# Mutating a minibinder against an AraC-like DNA-binding protein

The target is an AraC-like DNA-binding protein from the Rhizobium/Agrobacterium group.

Target sequence: MPFQTISAERVLNFSNVGGISAKGAFPDAVPYVSEIRPEQVTKPTSGGLAPWQVKRVTAHIDTRLYEKLCLDGLAELAKLSTSYFSAAFKRSVGTSPHVYITTRRVERAKQLIADGMPLCEVALECGLADQAHLSRVFRRVAATTPTAWRQKQKRLAAARIAA

Starting binder: SDPDAEFSAEDYLEFARRVNAILSRMPDNDHVRRLKRFLKQSAEEVRAEPKGLKARARRLVKILRRAFPGHEDLERLAREYRERVRN

Co-folded model of the target and the binder:
Amino acid sequence: MPFQTISAERVLNFSNVGGISAKGAFPDAVPYVSEIRPEQVTKPTSGGLAPWQVKRVTAHIDTRLYEKLCLDGLAELAKLSTSYFSAAFKRSVGTSPHVYITTRRVERAKQLIADGMPLCEVALECGLADQAHLSRVFRRVAATTPTAWRQKQKRLAAARIAA
Amino acid sequence: SDPDAEFSAEDYLEFARRVNAILSRMPDNDHVRRLKRFLKQSAEEVRAEPKGLKARARRLVKILRRAFPGHEDLERLAREYRERVRN
């Protein structure tokens, strides 16, 4: 039975996925690229995730939204401690792991609702406890209820056909 | 007009009840609890409006195979209902 559980506990303010535009600490003539290494820095304290870590973690999340996703398990995928991983993830991805997962679940729910899936099934497919939990999370992220959103999608589709 | 004519609401409710019975004998973790809540809500929806019954059953079969791939009783049950809703 492959499933994992994680609790998200940290909120940090970080920018995008790895690959920072800032040049290294070296002279201006040296381009900021991976083939030129700052030998003095083996562990930058500003460290985000390396590109392979971002890919591995986000791919794992995106393909397993229906599971209980555990912060410890995500950190292990990145070969990092849980506390360091949470900060590094936020720096590279721009949101905490918890906010990222929640946002991805609501995006998935929107797709499933548009496909006509019953809301209780949507909740299960999105790793949420039940339809009530789906409604609370969906409202927080999308500022509307799943039912109201479904009705809006139906009206938009009907208007498009009538046009 | 009615792809569910050969698979009634009673058939779906029985499927859900049999799954729930097996789950109740398993360790009570988050995954088991979420699936039991889903089964309860799904049964309520079917009783209120018995539509899309084969599609609901096919999705439950897929859920069981994904969630419990080594569980003999659930796999046997999923195979039984897969055959019943294939057509």
């Amino acid at each position: 039975m492959p499933f994992q559980t994680i609790s998200a506990e940290r909120v940090l303010n970080f920018s995008n996925v790895g690959g920072i535009s800032a040049k290294g600490a070296f002279p201006d003539a040296v381009p900021y690229v991976s083939e030129i290494r700052p030998e003095q820095v083996t562990k930058p304290t500003s460290g985000g995730l390396a590109p392979w870590q971002v890919k591995r973690v986000t791919a794992h999340i995106d393909t397993r939204l229906y599971e209980k996703l555990c912060l410890d398990g995500l950190a292990e995928l990145a070969k990092l401690s849980t506390s360091y991983f949470s900060a590094a993830f936020k720096r590279s991805v721009g949101t905490s792991p918890h906010v990222y997962i929640t946002t991805r679940r609501v995006e998935r729910a929107k797709q499933l609702i548009a496909d006509g899936m019953p809301l209780c099934e949507v909740a299960l497919e999105c790793g949420l406890a039940d339809q009530a939990h789906l409604s609370r999370v969906f409202r927080r992220v999308a500022a509307t209820t799943p039912t109201a959103w479904r009705q809006k999608q139906k009206r938009l589709a009907a208007a498009r056909i009538a046009a | 007009s009615d792809p569910d004519a050969e698979f009634s609401a009673e058939d779906y409710l029985e499927f859900a009840r049999r799954v729930n019975a097996i789950l109740s004998r398993m360790p009570d973790n988050d995954h088991v609890r979420r699936l039991k809540r889903f089964l309860k809500q799904s049964a309520e929806e079917v009783r209120a409006e018995p539509k899309g019954l084969k599609a609901r059953a096919r999705r439950l079969v897929k859920i069981l195979r994904r969630a419990f791939p080594g569980h003999e009783d659930l796999e046997r049950l999923a195979r039984e209902y897969r055959e019943r809703v294939r057509n």

All structures, and the effect of every mutation, come from computed predictions rather than measurements.

## Step 1: I to N at position 63

If I to N at position 63 is introduced into the binder, predicted binding improves. Both side chains rest on the target's L124 from helix 3. Elsewhere, the binder's L35 now reaches L124 and its K62 forms a salt bridge with target E125, so the benefit may be indirect. This variant becomes the template, the best design so far, on which further mutations are made.

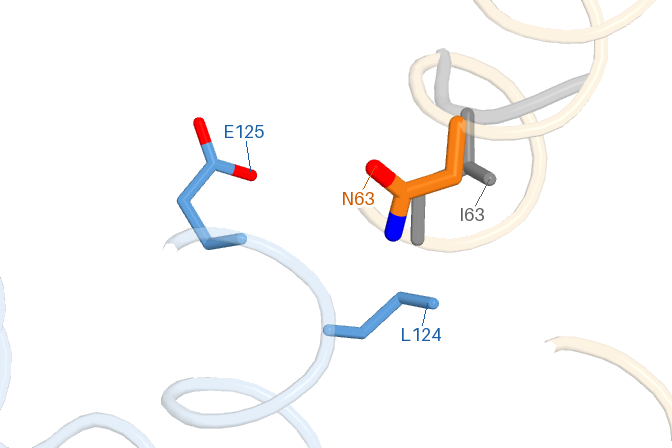
I to N at position 63 near target L124 and E125, with the old side chain gray, the new one orange and target residues blue. These views use one predicted model apiece and draw its polar contacts as dashes; the text follows the consensus of the predictions, so the two can differ.

## Step 2: R to F at position 37

The variant with R to F at position 37 is predicted to be a far worse binder than the template. R37, on binder helix 2, forms a salt bridge with target D130, while the variant cannot be placed reliably on the target. An uncharged ring is probably a poor partner for that carboxylate. R37 stays.

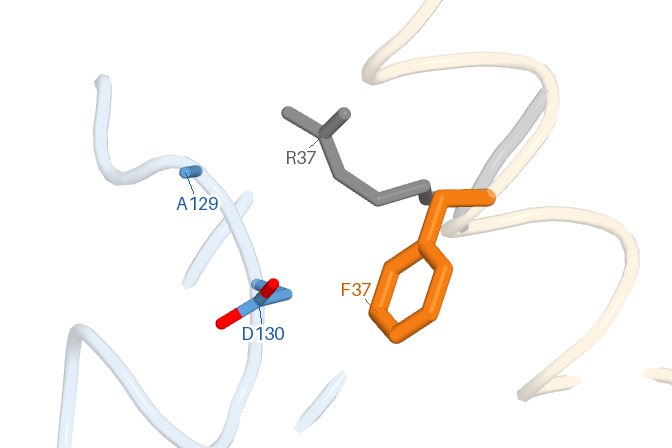
R to F at position 37, overlaid on the template's pose, near target A129 and D130.

## Step 3: D to Q at position 30 and F to I at position 38

With D to Q at position 30 and F to I at position 38 installed, the binder is expected to prove far inferior. In the template's helix 2, D30 pairs with the charge of target K68, and F38 lies against target C120, E121 and L124. The double mutant has no dependable binding mode, and this step alone cannot divide the blame. Neither mutation is kept.

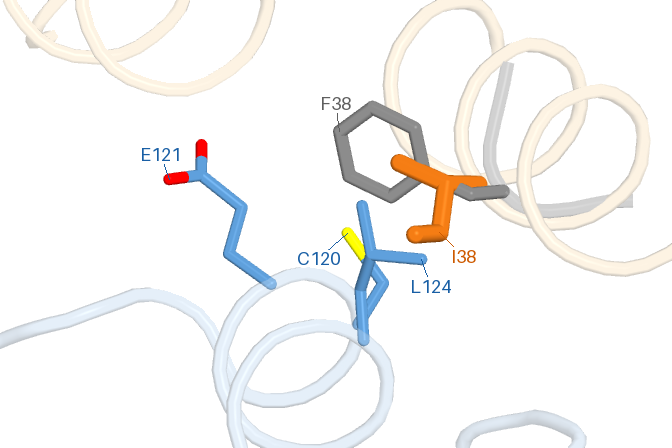
F to I at position 38, overlaid on the template's pose, near target C120, E121 and L124.

## Step 4: R to P at position 56

After R to P at position 56, the binder shows a loss in predicted affinity. R56 leans on target P118 and forms a salt bridge with target E121, whereas proline makes no lasting contact. The binder also loses the salt bridges of R37 and K62 and the packing of N63. Proline lacks a backbone amide hydrogen and may distort helix 3, which could explain these wider losses. The template is unchanged.

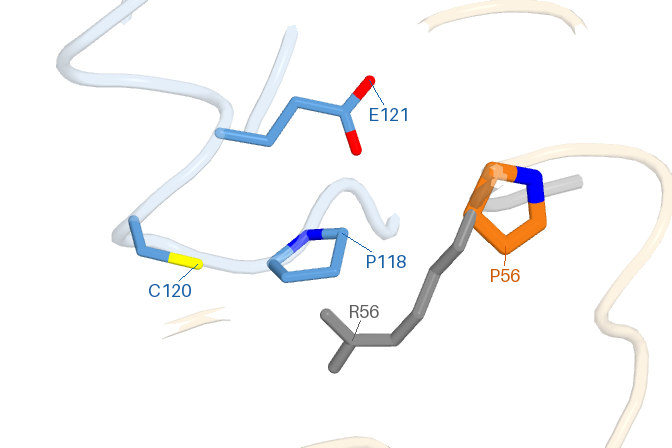
R to P at position 56, with target P118, C120 and E121.

## Step 5: F to A at position 38

Judged against the template, F to A at position 38 confers greatly diminished binding in the prediction. No convincing complex emerges, presumably because a methyl group cannot cover target C120, E121 and L124 as the ring does. F38 stays.

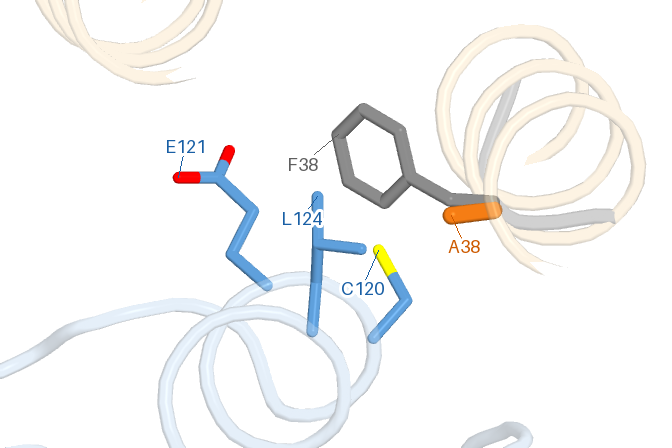
F to A at position 38, superimposed on the template's pose, with target C120, E121 and L124.

## Step 6: F to I at position 38

If F to I at position 38 is introduced alone, predicted binding weakens. Isoleucine still meets target C120 and L124 but misses E121, suggesting that hydrophobicity cannot replace the ring's reach and shape. The loss is milder than in step 3, so the mutation at binder position 30 probably adds to the damage there. Isoleucine is not kept.

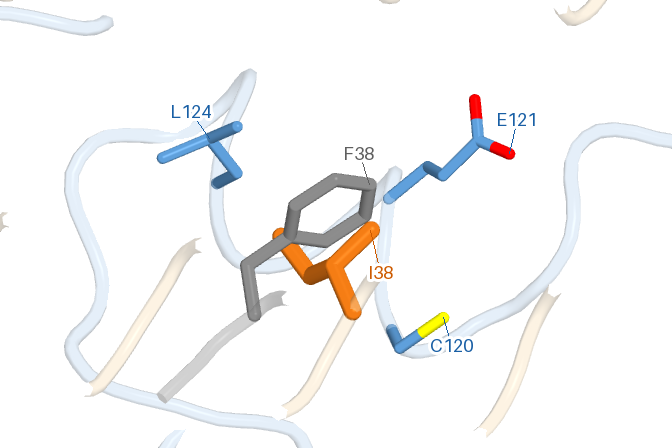
F to I at position 38 beside target C120, E121 and L124.

## Step 7: Q to A at position 41

The variant with Q to A at position 41 is modelled as a better binder than the template. Alanine gives up a hydrogen bond to target Q131 but stays against target C120, and binder R37 gains packing on target D130. A small, helix-favoring residue may let helix 2 sit more comfortably, outweighing the lost bond. A41 joins the template.

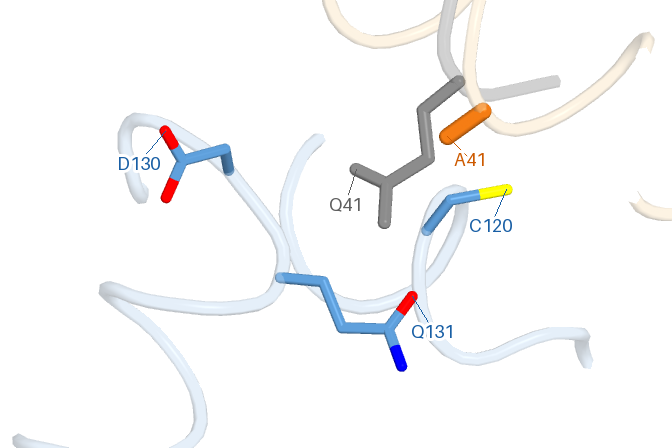
Q to A at position 41, with target C120, D130 and Q131.

## Step 8: F to A at position 38, alongside A41

With F to A at position 38 installed in the updated template, the binder is predicted to be far inferior. As in step 5, removing the ring that covers target C120, E121 and L124 leaves no trustworthy placement. The binder's A41 does not compensate, and F38 remains.

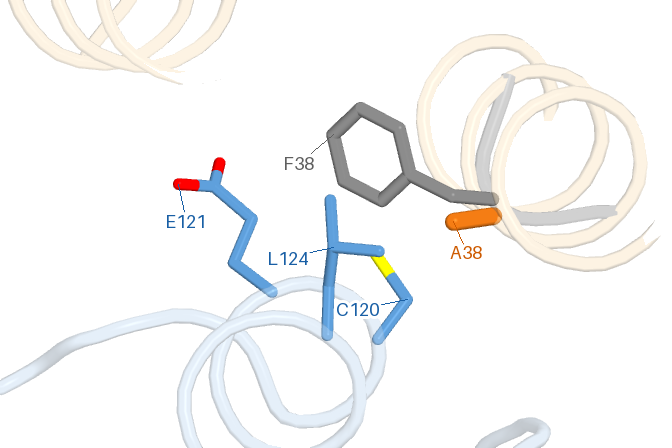
F to A at position 38, overlaid on the template's pose, beside target C120, E121 and L124.

## Step 9: R to F at position 56

After R to F at position 56, the binder shows a large loss in computed affinity. The ring keeps contact with target P118 but cannot form arginine's salt bridge to target E121. Losing a positive charge near that acid may matter, though the contacts do not explain why the drop exceeds proline's on the earlier template. R56 stays.

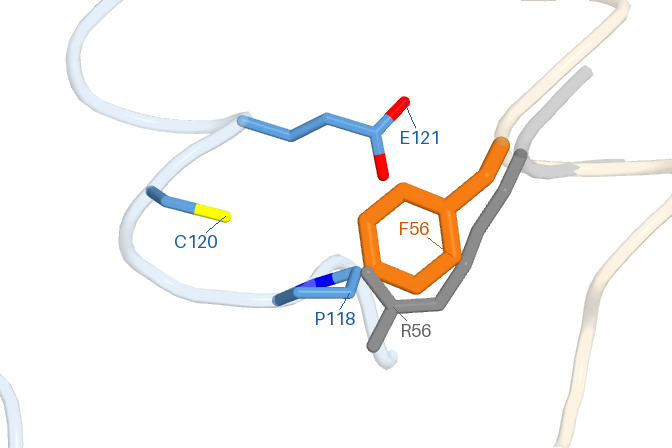
R to F at position 56 near target P118, C120 and E121.

## Step 10: F to R at position 38

Judged against the template, F to R at position 38 sharply diminishes predicted binding. Although target E121 offers an opposite charge, the variant finds no reliable docking arrangement. The largely nonpolar surface of target C120 and L124 probably suits a charged group poorly. The mutation is dropped.

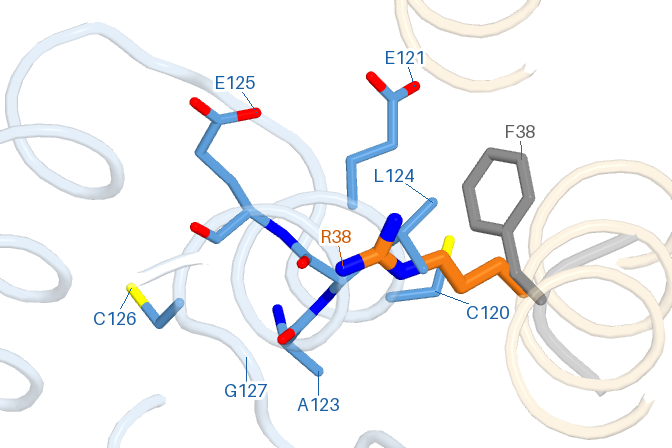
F to R at position 38, superimposed on the template's pose, with target C120, E121 and A123 through G127.

## Step 11: N to T at position 29 and N to F at position 63

If N to T at position 29 and N to F at position 63 are introduced together, predicted binding improves greatly. Binder position 29, in a loop, has no persistent target contact before or after. F63 keeps the contact with target L124 and adds target Y66, while binder D30 gains packing on target K68. The binder loses R37's packing and the salt bridges of R56 and K62, so those bridges are evidently dispensable here. Aromatic packing by F63 is a plausible cause, but neither mutation is tested alone. Both enter the template.

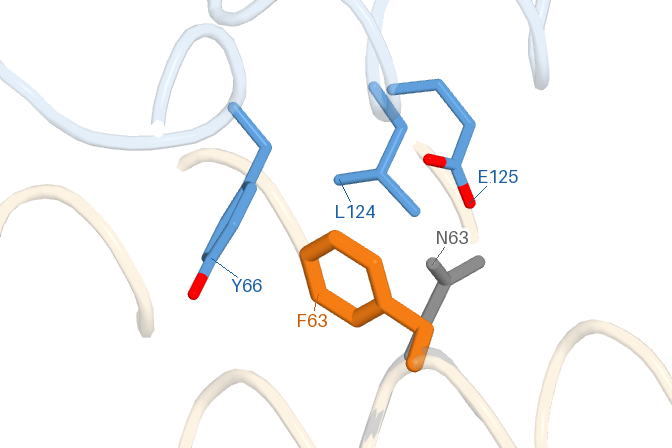
N to F at position 63, with the previous binder overlaid on the new pose, near target Y66, L124 and E125.

## Step 12: F to Q at position 38

The variant with F to Q at position 38 is predicted to bind worse than the template. Glutamine still touches target C120, E121 and L124. At E121, binder R56 regains its salt bridge while binder R59 loses its packing. The contacts alone hardly explain the decline, but a flexible polar amide may cover this patch less well than a flat ring. F38 is retained.

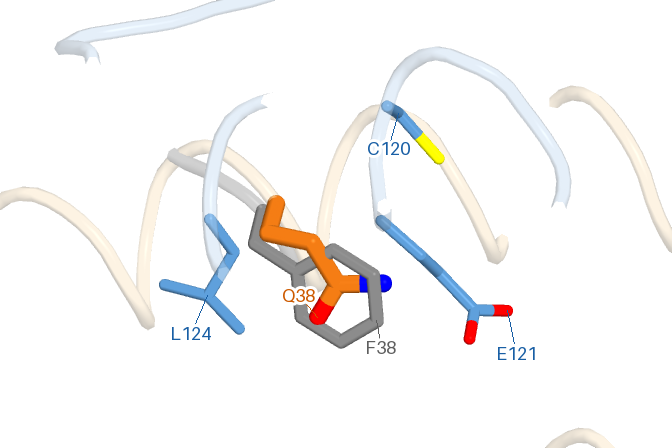
F to Q at position 38, with target C120, E121 and L124.

## Step 13: R to L at position 56 and R to V at position 66

With R to L at position 56 and R to V at position 66 installed, the binder proves far inferior in the prediction. In the template, R56 rests on target P118, and R66 lies against target Y66 while bridging to target E125. The variant's position on the target is uncertain. Removing positive charges from helix 3 probably spoils its match to an acidic surface, though the two effects cannot be separated. Both arginines stay.

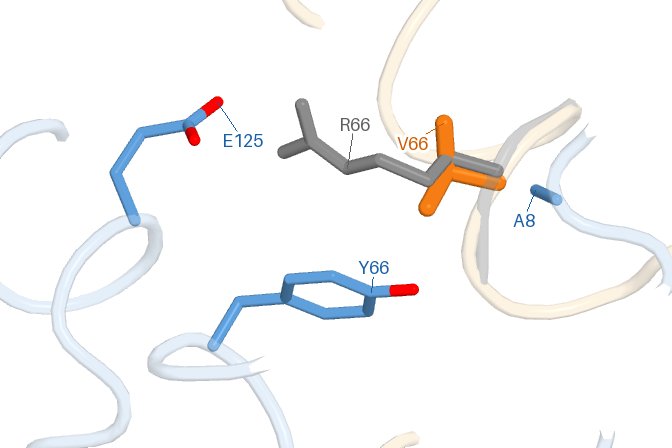
R to V at position 66, overlaid on the template's pose, near target A8, Y66 and E125.

## Step 14: H to M at position 31

After H to M at position 31, the binder shows a gain in predicted affinity. H31, on helix 2, only grazes the target loop of Y66, E67 and K68. Methionine settles against Y66 and E67, and binder F63 gains contact with target E125. The flexible nonpolar chain seems to follow the loop better than histidine's ring. M31 is carried forward.

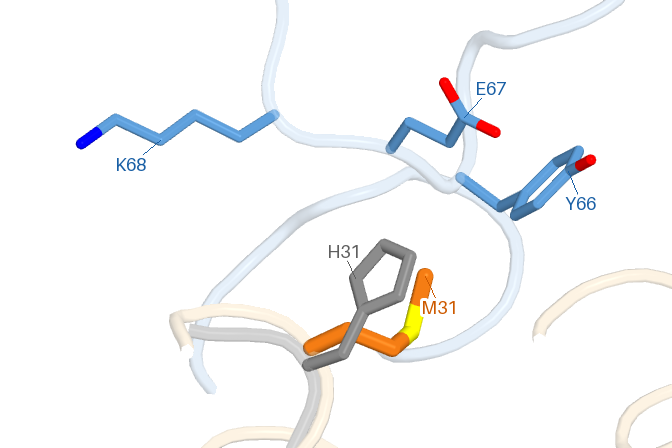
H to M at position 31 beside target Y66, E67 and K68.

## Step 15: F to Y at position 38

Judged against the template, F to Y at position 38 confers essentially no change in predicted binding. Tyrosine preserves the packing on target C120, E121 and L124 and adds a hydrogen bond to E121, while binder R56 leaves target P118. The shared aromatic ring appears to be what counts, with no net benefit from the hydroxyl. The template keeps F38.

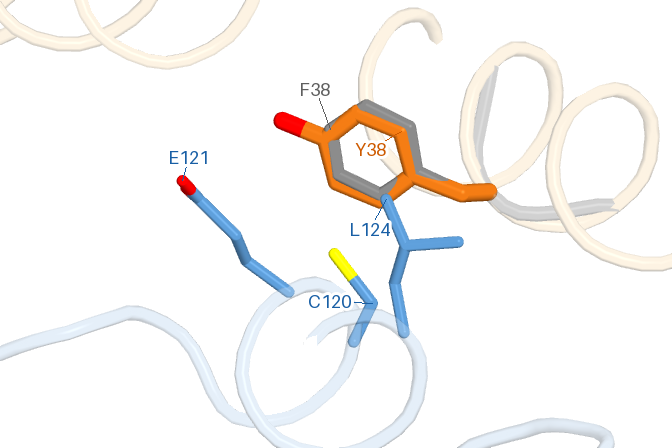
F to Y at position 38, with the template overlaid on the new pose, near target C120, E121 and L124.

## The resulting design

The best design is the template from step 14. It carries T29, M31, A41 and F63, has a confidently modelled interface, and is predicted to bind far better than the start.

Final binder: SDPDAEFSAEDYLEFARRVNAILSRMPDTDMVRRLKRFLKASAEEVRAEPKGLKARARRLVKFLRRAFPGHEDLERLAREYRERVRN

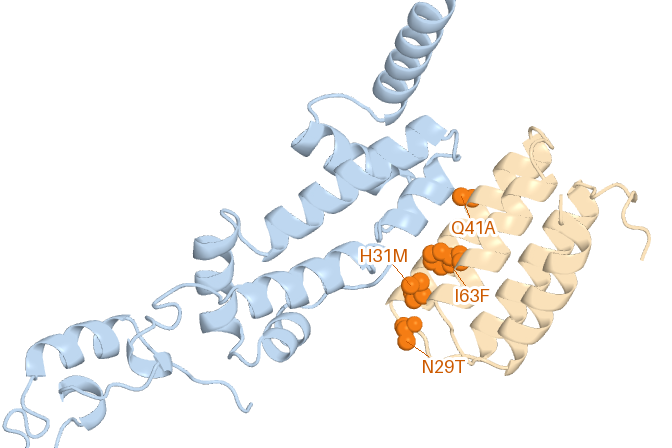
The whole final complex, with the target pale blue, the binder pale orange and side chains that differ from the start as orange spheres.

## What this target wants from a binder

The predictions favor aromatic packing around target L124. Binder position 38 does best with phenylalanine or tyrosine, which also cover target C120 and E121. Binder L35 and F63 adjoin the same leucine, though the support for F63 comes from a paired mutation. On helix 2, alanine is preferred to glutamine at position 41, and methionine to histidine at position 31.

Around this core, the favored designs match the target's acids with arginines: binder R37 with D130, R59 with E121 and R66 with E125. Arginine is also preferred at position 56, beside target P118. Binder R34 hydrogen-bonds to the backbone of target Y66 and L124, but like L35 and R59 it is never varied.

The predictions argue against small, branched, amide or positively charged side chains at position 38, against proline at position 56, and against trading the interface arginines for hydrophobic residues.